# An antibody Fv against a bacterial FeoA domain

An arginine on a β-strand is the focus of this site, met by the antibody's heavy and light chains alike. It belongs to the target, a bacterial ferrous iron transporter FeoA subunit domain protein.

Target sequence: MSISLDRIPAGKIVRILRIEGGLRCRQCLADLGVLPGETIKIIRSAPFAGPILAEVNGTKFMLGRGMATKVIVEDID

Starting Fv: VH: QVQLQESGPGLVKPSETLSLTCTVSGFSVSDYSLHWVRQAPGKGLEWLGVIYSGGQTFYNTPFTSRLTISVDTSKNQFSLKLSSVTAADTAVYYCARSSGRPLDHWGQGTLVTVSS VL: EIVLTQSPDFQSVTPKEKVTITCRASQSVGRFLHWYQQKPDQSPKLLIKNISQSVSGIPSRFSGSGSGTDFTLTINSLEAEDAATYYCQQRLKLPETFGQGTKLEIK

Predicted complex (target, then binder):
Amino acid sequence: MSISLDRIPAGKIVRILRIEGGLRCRQCLADLGVLPGETIKIIRSAPFAGPILAEVNGTKFMLGRGMATKVIVEDID
Amino acid sequence: QVQLQESGPGLVKPSETLSLTCTVSGFSVSDYSLHWVRQAPGKGLEWLGVIYSGGQTFYNTPFTSRLTISVDTSKNQFSLKLSSVTAADTAVYYCARSSGRPLDHWGQGTLVTVSS
Amino acid sequence: EIVLTQSPDFQSVTPKEKVTITCRASQSVGRFLHWYQQKPDQSPKLLIKNISQSVSGIPSRFSGSGSGTDFTLTINSLEAEDAATYYCQQRLKLPETFGQGTKLEIK
């Protein structure tokens, strides 16, 4: 079952299946290494729908909830 | 009750397209990630690719130009097409499923021989 | 691509002995390392998931351990039916990869 990244709890590693957004959204995420087929780890989720600290291929970044809802993932654990 | 079964021609001529179908029961192809794995005679397992729920595919590097995996939800089937085959593509081909976990159910496998 | 190297390639073993099979990854796979058993003329069967987690229907004599890049499958008291080829698999990074296999024969 695939779900959006904003619903993944901290500590989980998941695989990115697709980005559900326009070209700008896909380009921004691609610059962070958020690409179909890559794995992404959720390090922390700020409370009250705050940003998510994530890691792809050793690179850590903050991701806003709006963008996270557009990243469709599948649990590989 | 979960079952997967490969079907297709057992003999394919060089340069032609190998085409296989996996028919499943006990689950919907739209709910799981669906994999193809092959095993050349006397050799180990080789992962070919996957199609995820929602249609996204990923193929092993040597096969990116030759391999297509697709789903037919109305028939509850998924398929493999491998173009431009050679004798090196002779193998037992397995379909398998995953729900985000390791490959927990496998088909029985079907031998495909590539020969003139 | 993550290469999994198993050791040994082949082992002839006596029933009731303890058998260990190793799998070494070329880079860390975290906990996404799984073991499969393939008996002659059969499809592979999931044996151990996520390094050490049991799978329903699998005898308790099978266990897994390890971390990071080094993993071990252990059969604590080998039975004749355990004659098979064993594979490790990583699913952390695409392409998913299998080890080359370890064949066990019963003496």

Every structure and every effect on binding here is computed rather than measured. Numbering is sequential along each chain. Binder residues carry VH or VL, and unprefixed residues, such as that arginine, R15, are the target's. Each round is compared with the parent sequence, the best design so far.

## The contacts around R15 and D77

Round 1 combines S to T at VH position 98 with R to F at VL position 31, and is predicted to be deleterious. VH S98 has no steady contact, whereas VL R31 in CDR-L1 forms a salt bridge with D77. The variant cannot be placed reliably. Losing the charge pair is a plausible cause, though neither mutation is tested alone.

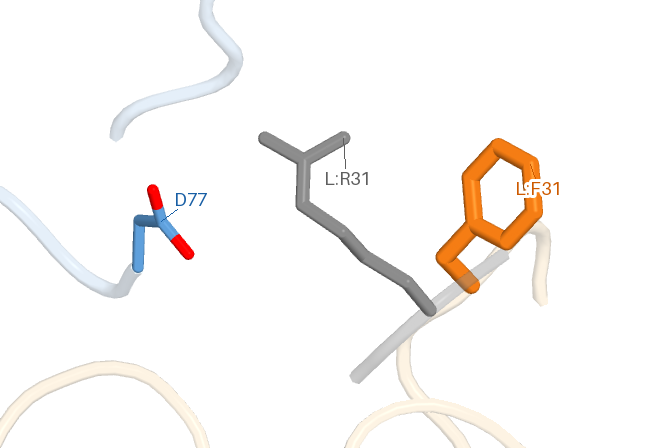
R to F at VL position 31 beside D77, with the old side chain gray, the new one orange and target residues blue. In every panel, a dashed line is a polar contact in that particular model; a bond that most other predictions lack is treated as absent in the text.

In round 2, R to S at VL position 91 is predicted to be deleterious. VL R91 in CDR-L3 makes a backbone hydrogen bond to R15, and the serine variant has no dependable pose. Serine keeps the same backbone, so that bond alone does not explain the result.

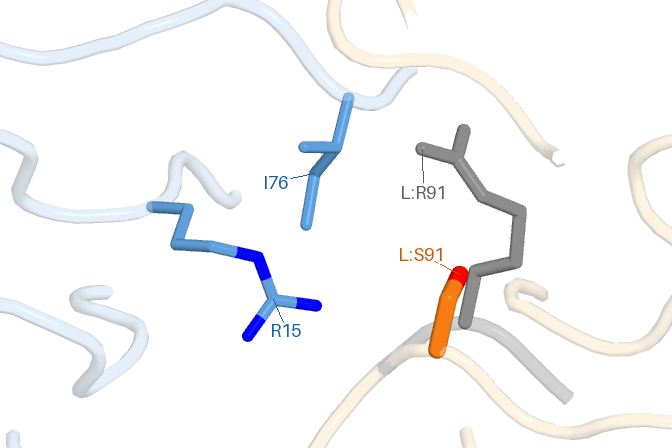
R to S at VL position 91, with target R15 and I76.

Round 3 pairs Y to N at VH position 52 with K to D at VL position 93, and the predicted effect is deleterious. VH Y52 in CDR-H2 hydrogen-bonds to R15 and lies against R15, L17 and E74, while VL K93 hydrogen-bonds to N57. The new arrangement is uncertain, but either shorter side chain could fall out of reach.

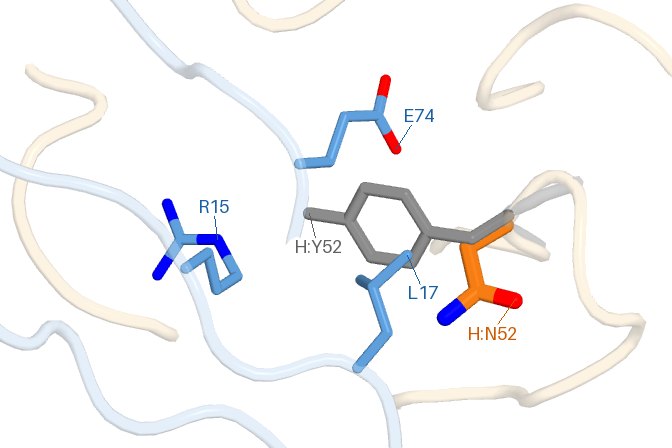
Y to N at VH position 52, overlaid on the parent pose with target R15, L17 and E74.

R to H at VH position 101 and R to G at VL position 91, together in round 4, are predicted to be deleterious. VH R101 only grazes D77, and VL R91 bonds to R15. No clear pose emerges. Glycine may loosen CDR-L3, although the histidine could also contribute.

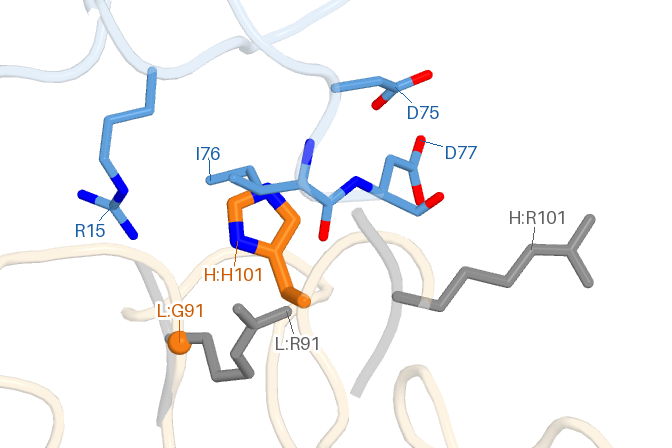
R to H at VH position 101 and R to G at VL position 91, overlaid on the parent pose with target R15, D75, I76 and D77.

Round 5, F to Y at VH position 58, is predicted to be deleterious. VH F58 rests on P36 and G37. The tyrosine variant's placement is unreliable; perhaps its hydroxyl finds neither room nor a partner there.

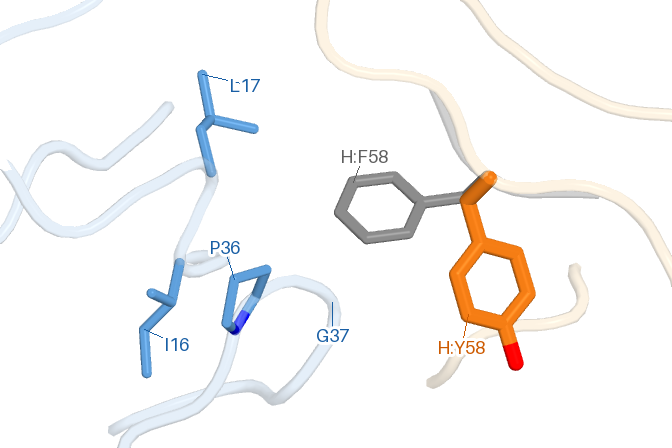
F to Y at VH position 58, overlaid on the parent pose with target I16, L17, P36 and G37.

For round 6, Y to I at VH position 52, the prediction is deleterious. Isoleucine lacks both the hydroxyl for bonding to R15 and the flat ring for covering R15, L17 and E74. The pose becomes uncertain, suggesting that hydrophobicity alone is insufficient here.

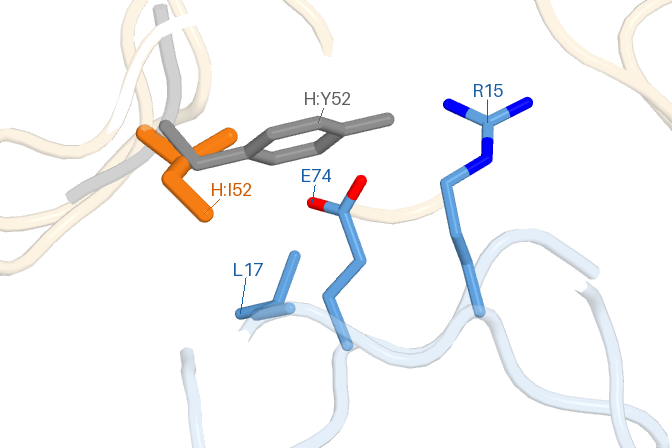
Y to I at VH position 52, with target R15, L17 and E74.

Round 7 changes E to D at VL position 96 and is predicted to be deleterious. VL E96 has no consistent target contact and the variant has no trustworthy pose, so the contacts leave this unexplained.

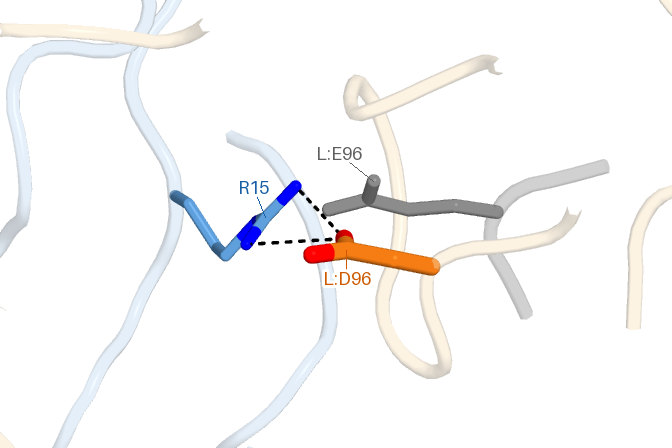
E to D at VL position 96, with target R15.

## The I13 and I76 patch

In round 8, F to L at VL position 32 is predicted to be beneficial. Leucine sits against I13, I76 and D77 just as phenylalanine does, and neighbouring VL R31 gains a hydrogen bond to the G11 backbone. The smaller nonpolar side chain may let CDR-L1 settle differently. VL L32 enters the parent sequence.

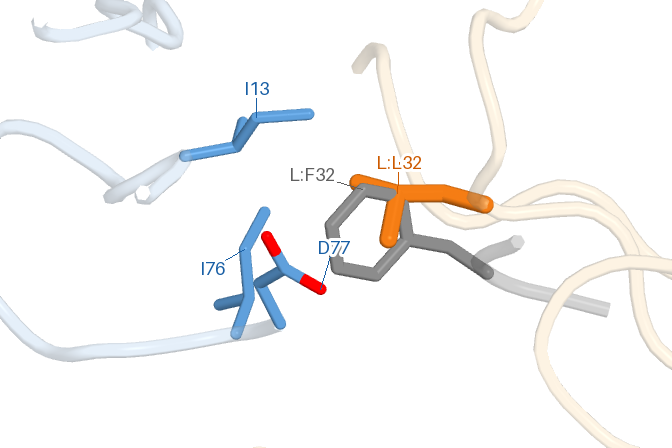
F to L at VL position 32, with target I13, I76 and D77.

Round 9, L to E at VL position 32, is predicted to be strongly deleterious. The complex is no longer modelled convincingly. A carboxylate in place of leucine would face two isoleucines and the acidic D77, probably a poor match on both counts.

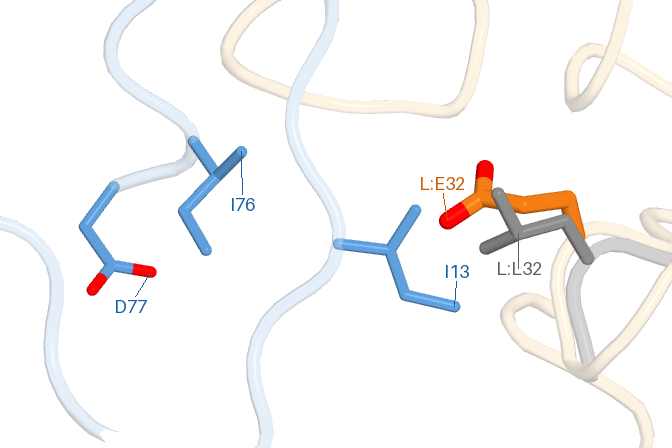
L to E at VL position 32, with target I13, I76 and D77.

## The charged rim

S to R at VH position 53, in round 10, is predicted to be neutral. Serine only brushes M1, S2 and E74, while arginine forms a salt bridge with E74. The cost of desolvating and ordering a long side chain may cancel the gain. The parent sequence keeps serine.

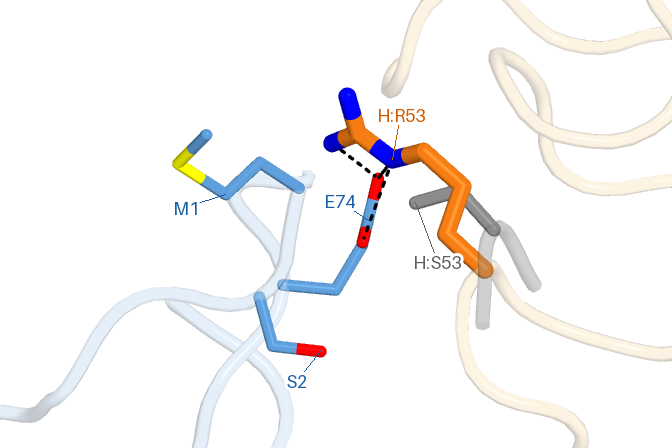
S to R at VH position 53, with target M1, S2 and E74.

Round 11 brings G to K at VH position 100 and G to E at VL position 30, a pair predicted to be beneficial. In CDR-H3, VH G100's backbone hydrogen bond with D77 gives way to lysine packing against D75. VL E30 reaches I13 and forms a salt bridge with K41, where glycine has no stable contact. Either new side chain could be responsible, and both are carried forward.

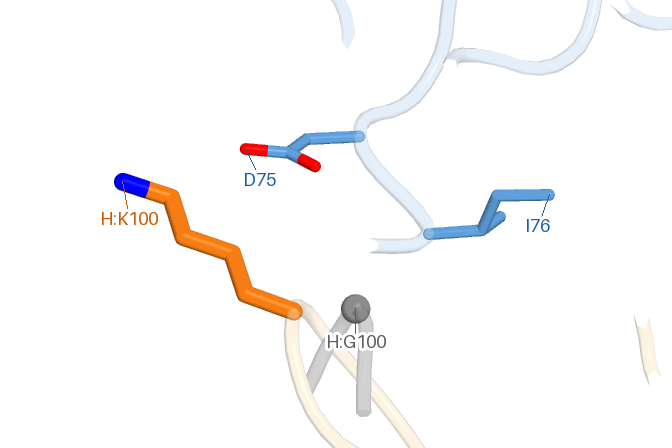
G to K at VH position 100, with target D75 and I76.

In round 12, Q to E at VH position 56 with L to F at VL position 32 is predicted to be beneficial. VH E56 keeps glutamine's contact with L17 and adds a salt bridge to R18. VL F32 touches the same residues as leucine. Since round 8 favors leucine, the salt bridge is the likelier source, though it is not isolated. Both mutations join the parent sequence.

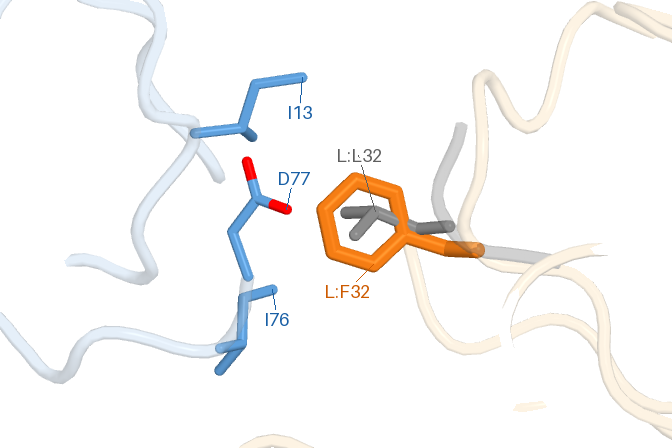
L to F at VL position 32, with target I13, I76 and D77.

## The R15 to R18 strand and its neighbours

Round 13 makes two VH mutations, Y to W at position 52 and S to M at position 53, and is predicted to be strongly deleterious. Tryptophan still meets R15 and L17 but hydrogen-bonds to E74 instead of R15. Methionine settles against M1 and S2, and VH S33 gains a hydrogen bond to E74. However, VH E56 leaves L17, VH F58 leaves P36 and G37, and VL R91 approaches the like-charged R15. The added bulk seems to shift the wider interface.

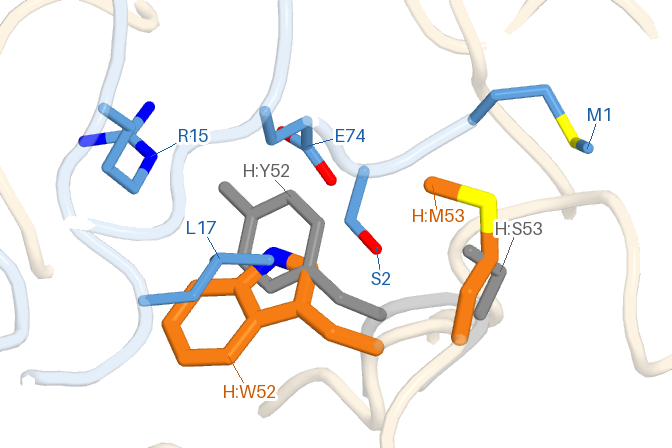
Y to W at VH position 52 and S to M at VH position 53, with target M1, S2, R15, L17 and E74.

F to S at VH position 58 plus L to F at VL position 94, in round 14, is predicted to be strongly deleterious. In the parent sequence, VH F58 covers L17, P36 and G37, and VL L94 fits against R15 and G37. The variant finds no reliable pose. Serine may leave a gap, phenylalanine may crowd its neighbours, or both.

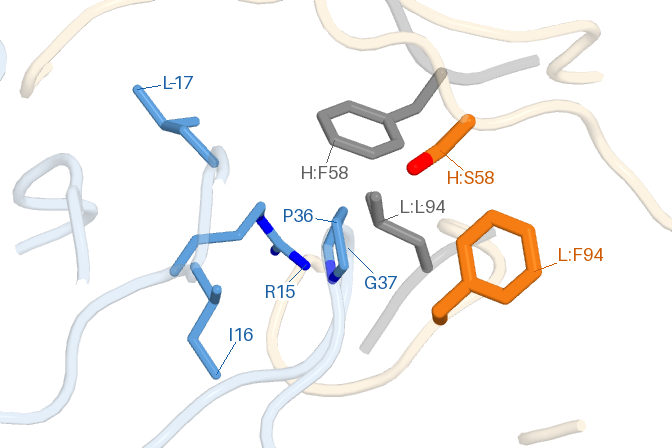
L to F at VL position 94 and F to S at VH position 58, with target R15, I16, L17, P36 and G37.

Round 15 combines Y to R at VH position 52 with F to N at VL position 32, and the prediction is severely deleterious. The mutations remove the rings lying on L17 and I13 respectively, and the pose is unresolved. Arginine would also put positive charge beside R15, a possible further penalty.

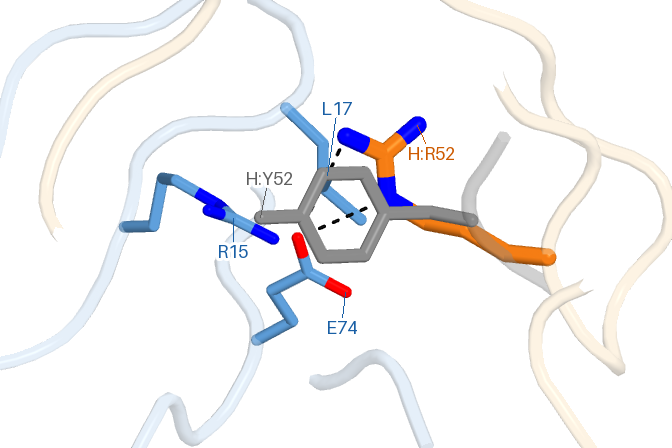
Y to R at VH position 52, with target R15, L17 and E74.

In round 16, E to F at VH position 56 is predicted to be deleterious. Phenylalanine lies against both L17 and R18 but cannot form glutamate's salt bridge. Charge pairing with R18 appears to be worth more than extra packing.

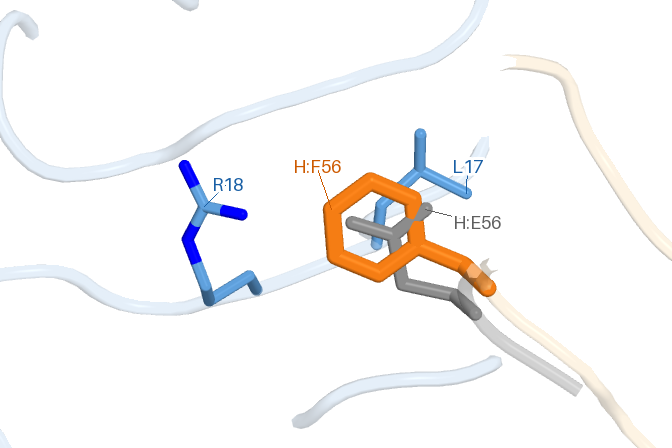
E to F at VH position 56, with target L17 and R18.

Round 17, Y to F at VH position 52 with L to V at VL position 94, is predicted to be strongly deleterious. VH F52 keeps the tyrosine's packing but loses its hydrogen bond to R15, and VL V94 retains R15 but no longer reaches G37. A new salt bridge from VL E96 to R15 evidently does not compensate. Either small trim could account for the loss.

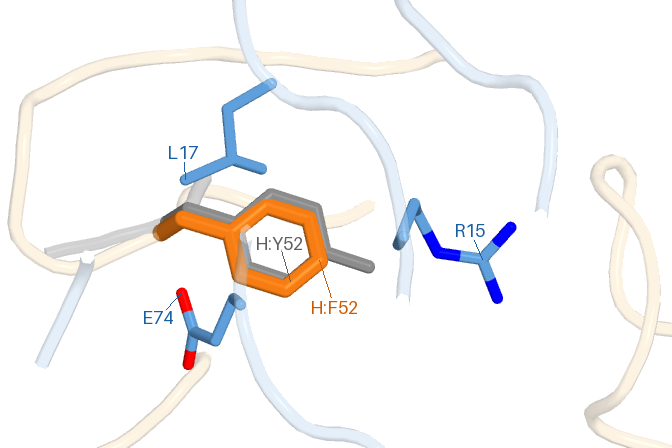
Y to F at VH position 52, with target R15, L17 and E74.

## The whole interface

The best design is the parent sequence from round 12: VH: QVQLQESGPGLVKPSETLSLTCTVSGFSVSDYSLHWVRQAPGKGLEWLGVIYSGGETFYNTPFTSRLTISVDTSKNQFSLKLSSVTAADTAVYYCARSSKRPLDHWGQGTLVTVSS VL: EIVLTQSPDFQSVTPKEKVTITCRASQSVERFLHWYQQKPDQSPKLLIKNISQSVSGIPSRFSGSGSGTDFTLTINSLEAEDAATYYCQQRLKLPETFGQGTKLEIK

It differs from the start by Q to E at VH position 56, G to K at VH position 100 and G to E at VL position 30. Its predicted binding is far better, and its interface is modelled with confidence. In this model VH K100 forms a salt bridge with D75 but sits near the like-charged K12. VL E30 touches I13 without the K41 salt bridge, and VL R31 keeps its bond to G11 even with VL F32 restored.

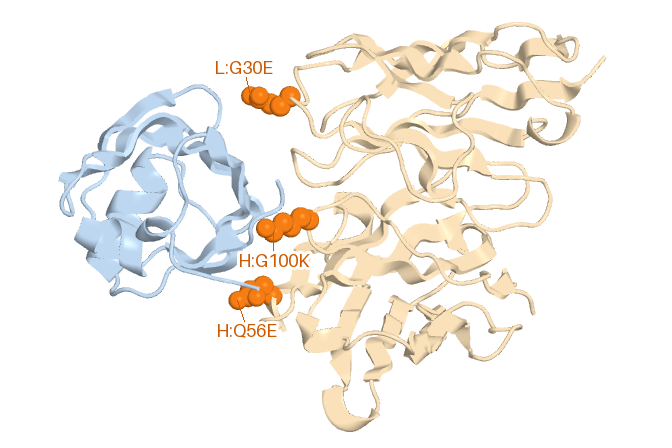
The final complex, with the target pale blue, the binder pale orange and side chains that differ from the start as orange spheres.

The predictions favor a closely fitted core around R15: tyrosine at VH 52 for both packing and hydrogen bonding, phenylalanine at VH 58 over P36 and G37, and arginine at VL 91, whose backbone bonds to R15 alongside that of VL L92. VL E96 is best retained, as apparently are VL R31, VL K93 and VL L94, although these three are changed only in pairs. The I13 and I76 patch suits a nonpolar residue at VL 32, either leucine or phenylalanine.

At the rim, the predictions favor complementary charge: glutamate at VH 56 facing R18, and lysine at VH 100 near D75 together with glutamate at VL 30. They disfavor an acid at VL 32, trading the R18 salt bridge for aromatic packing, and every tested replacement of VH Y52 or VH F58.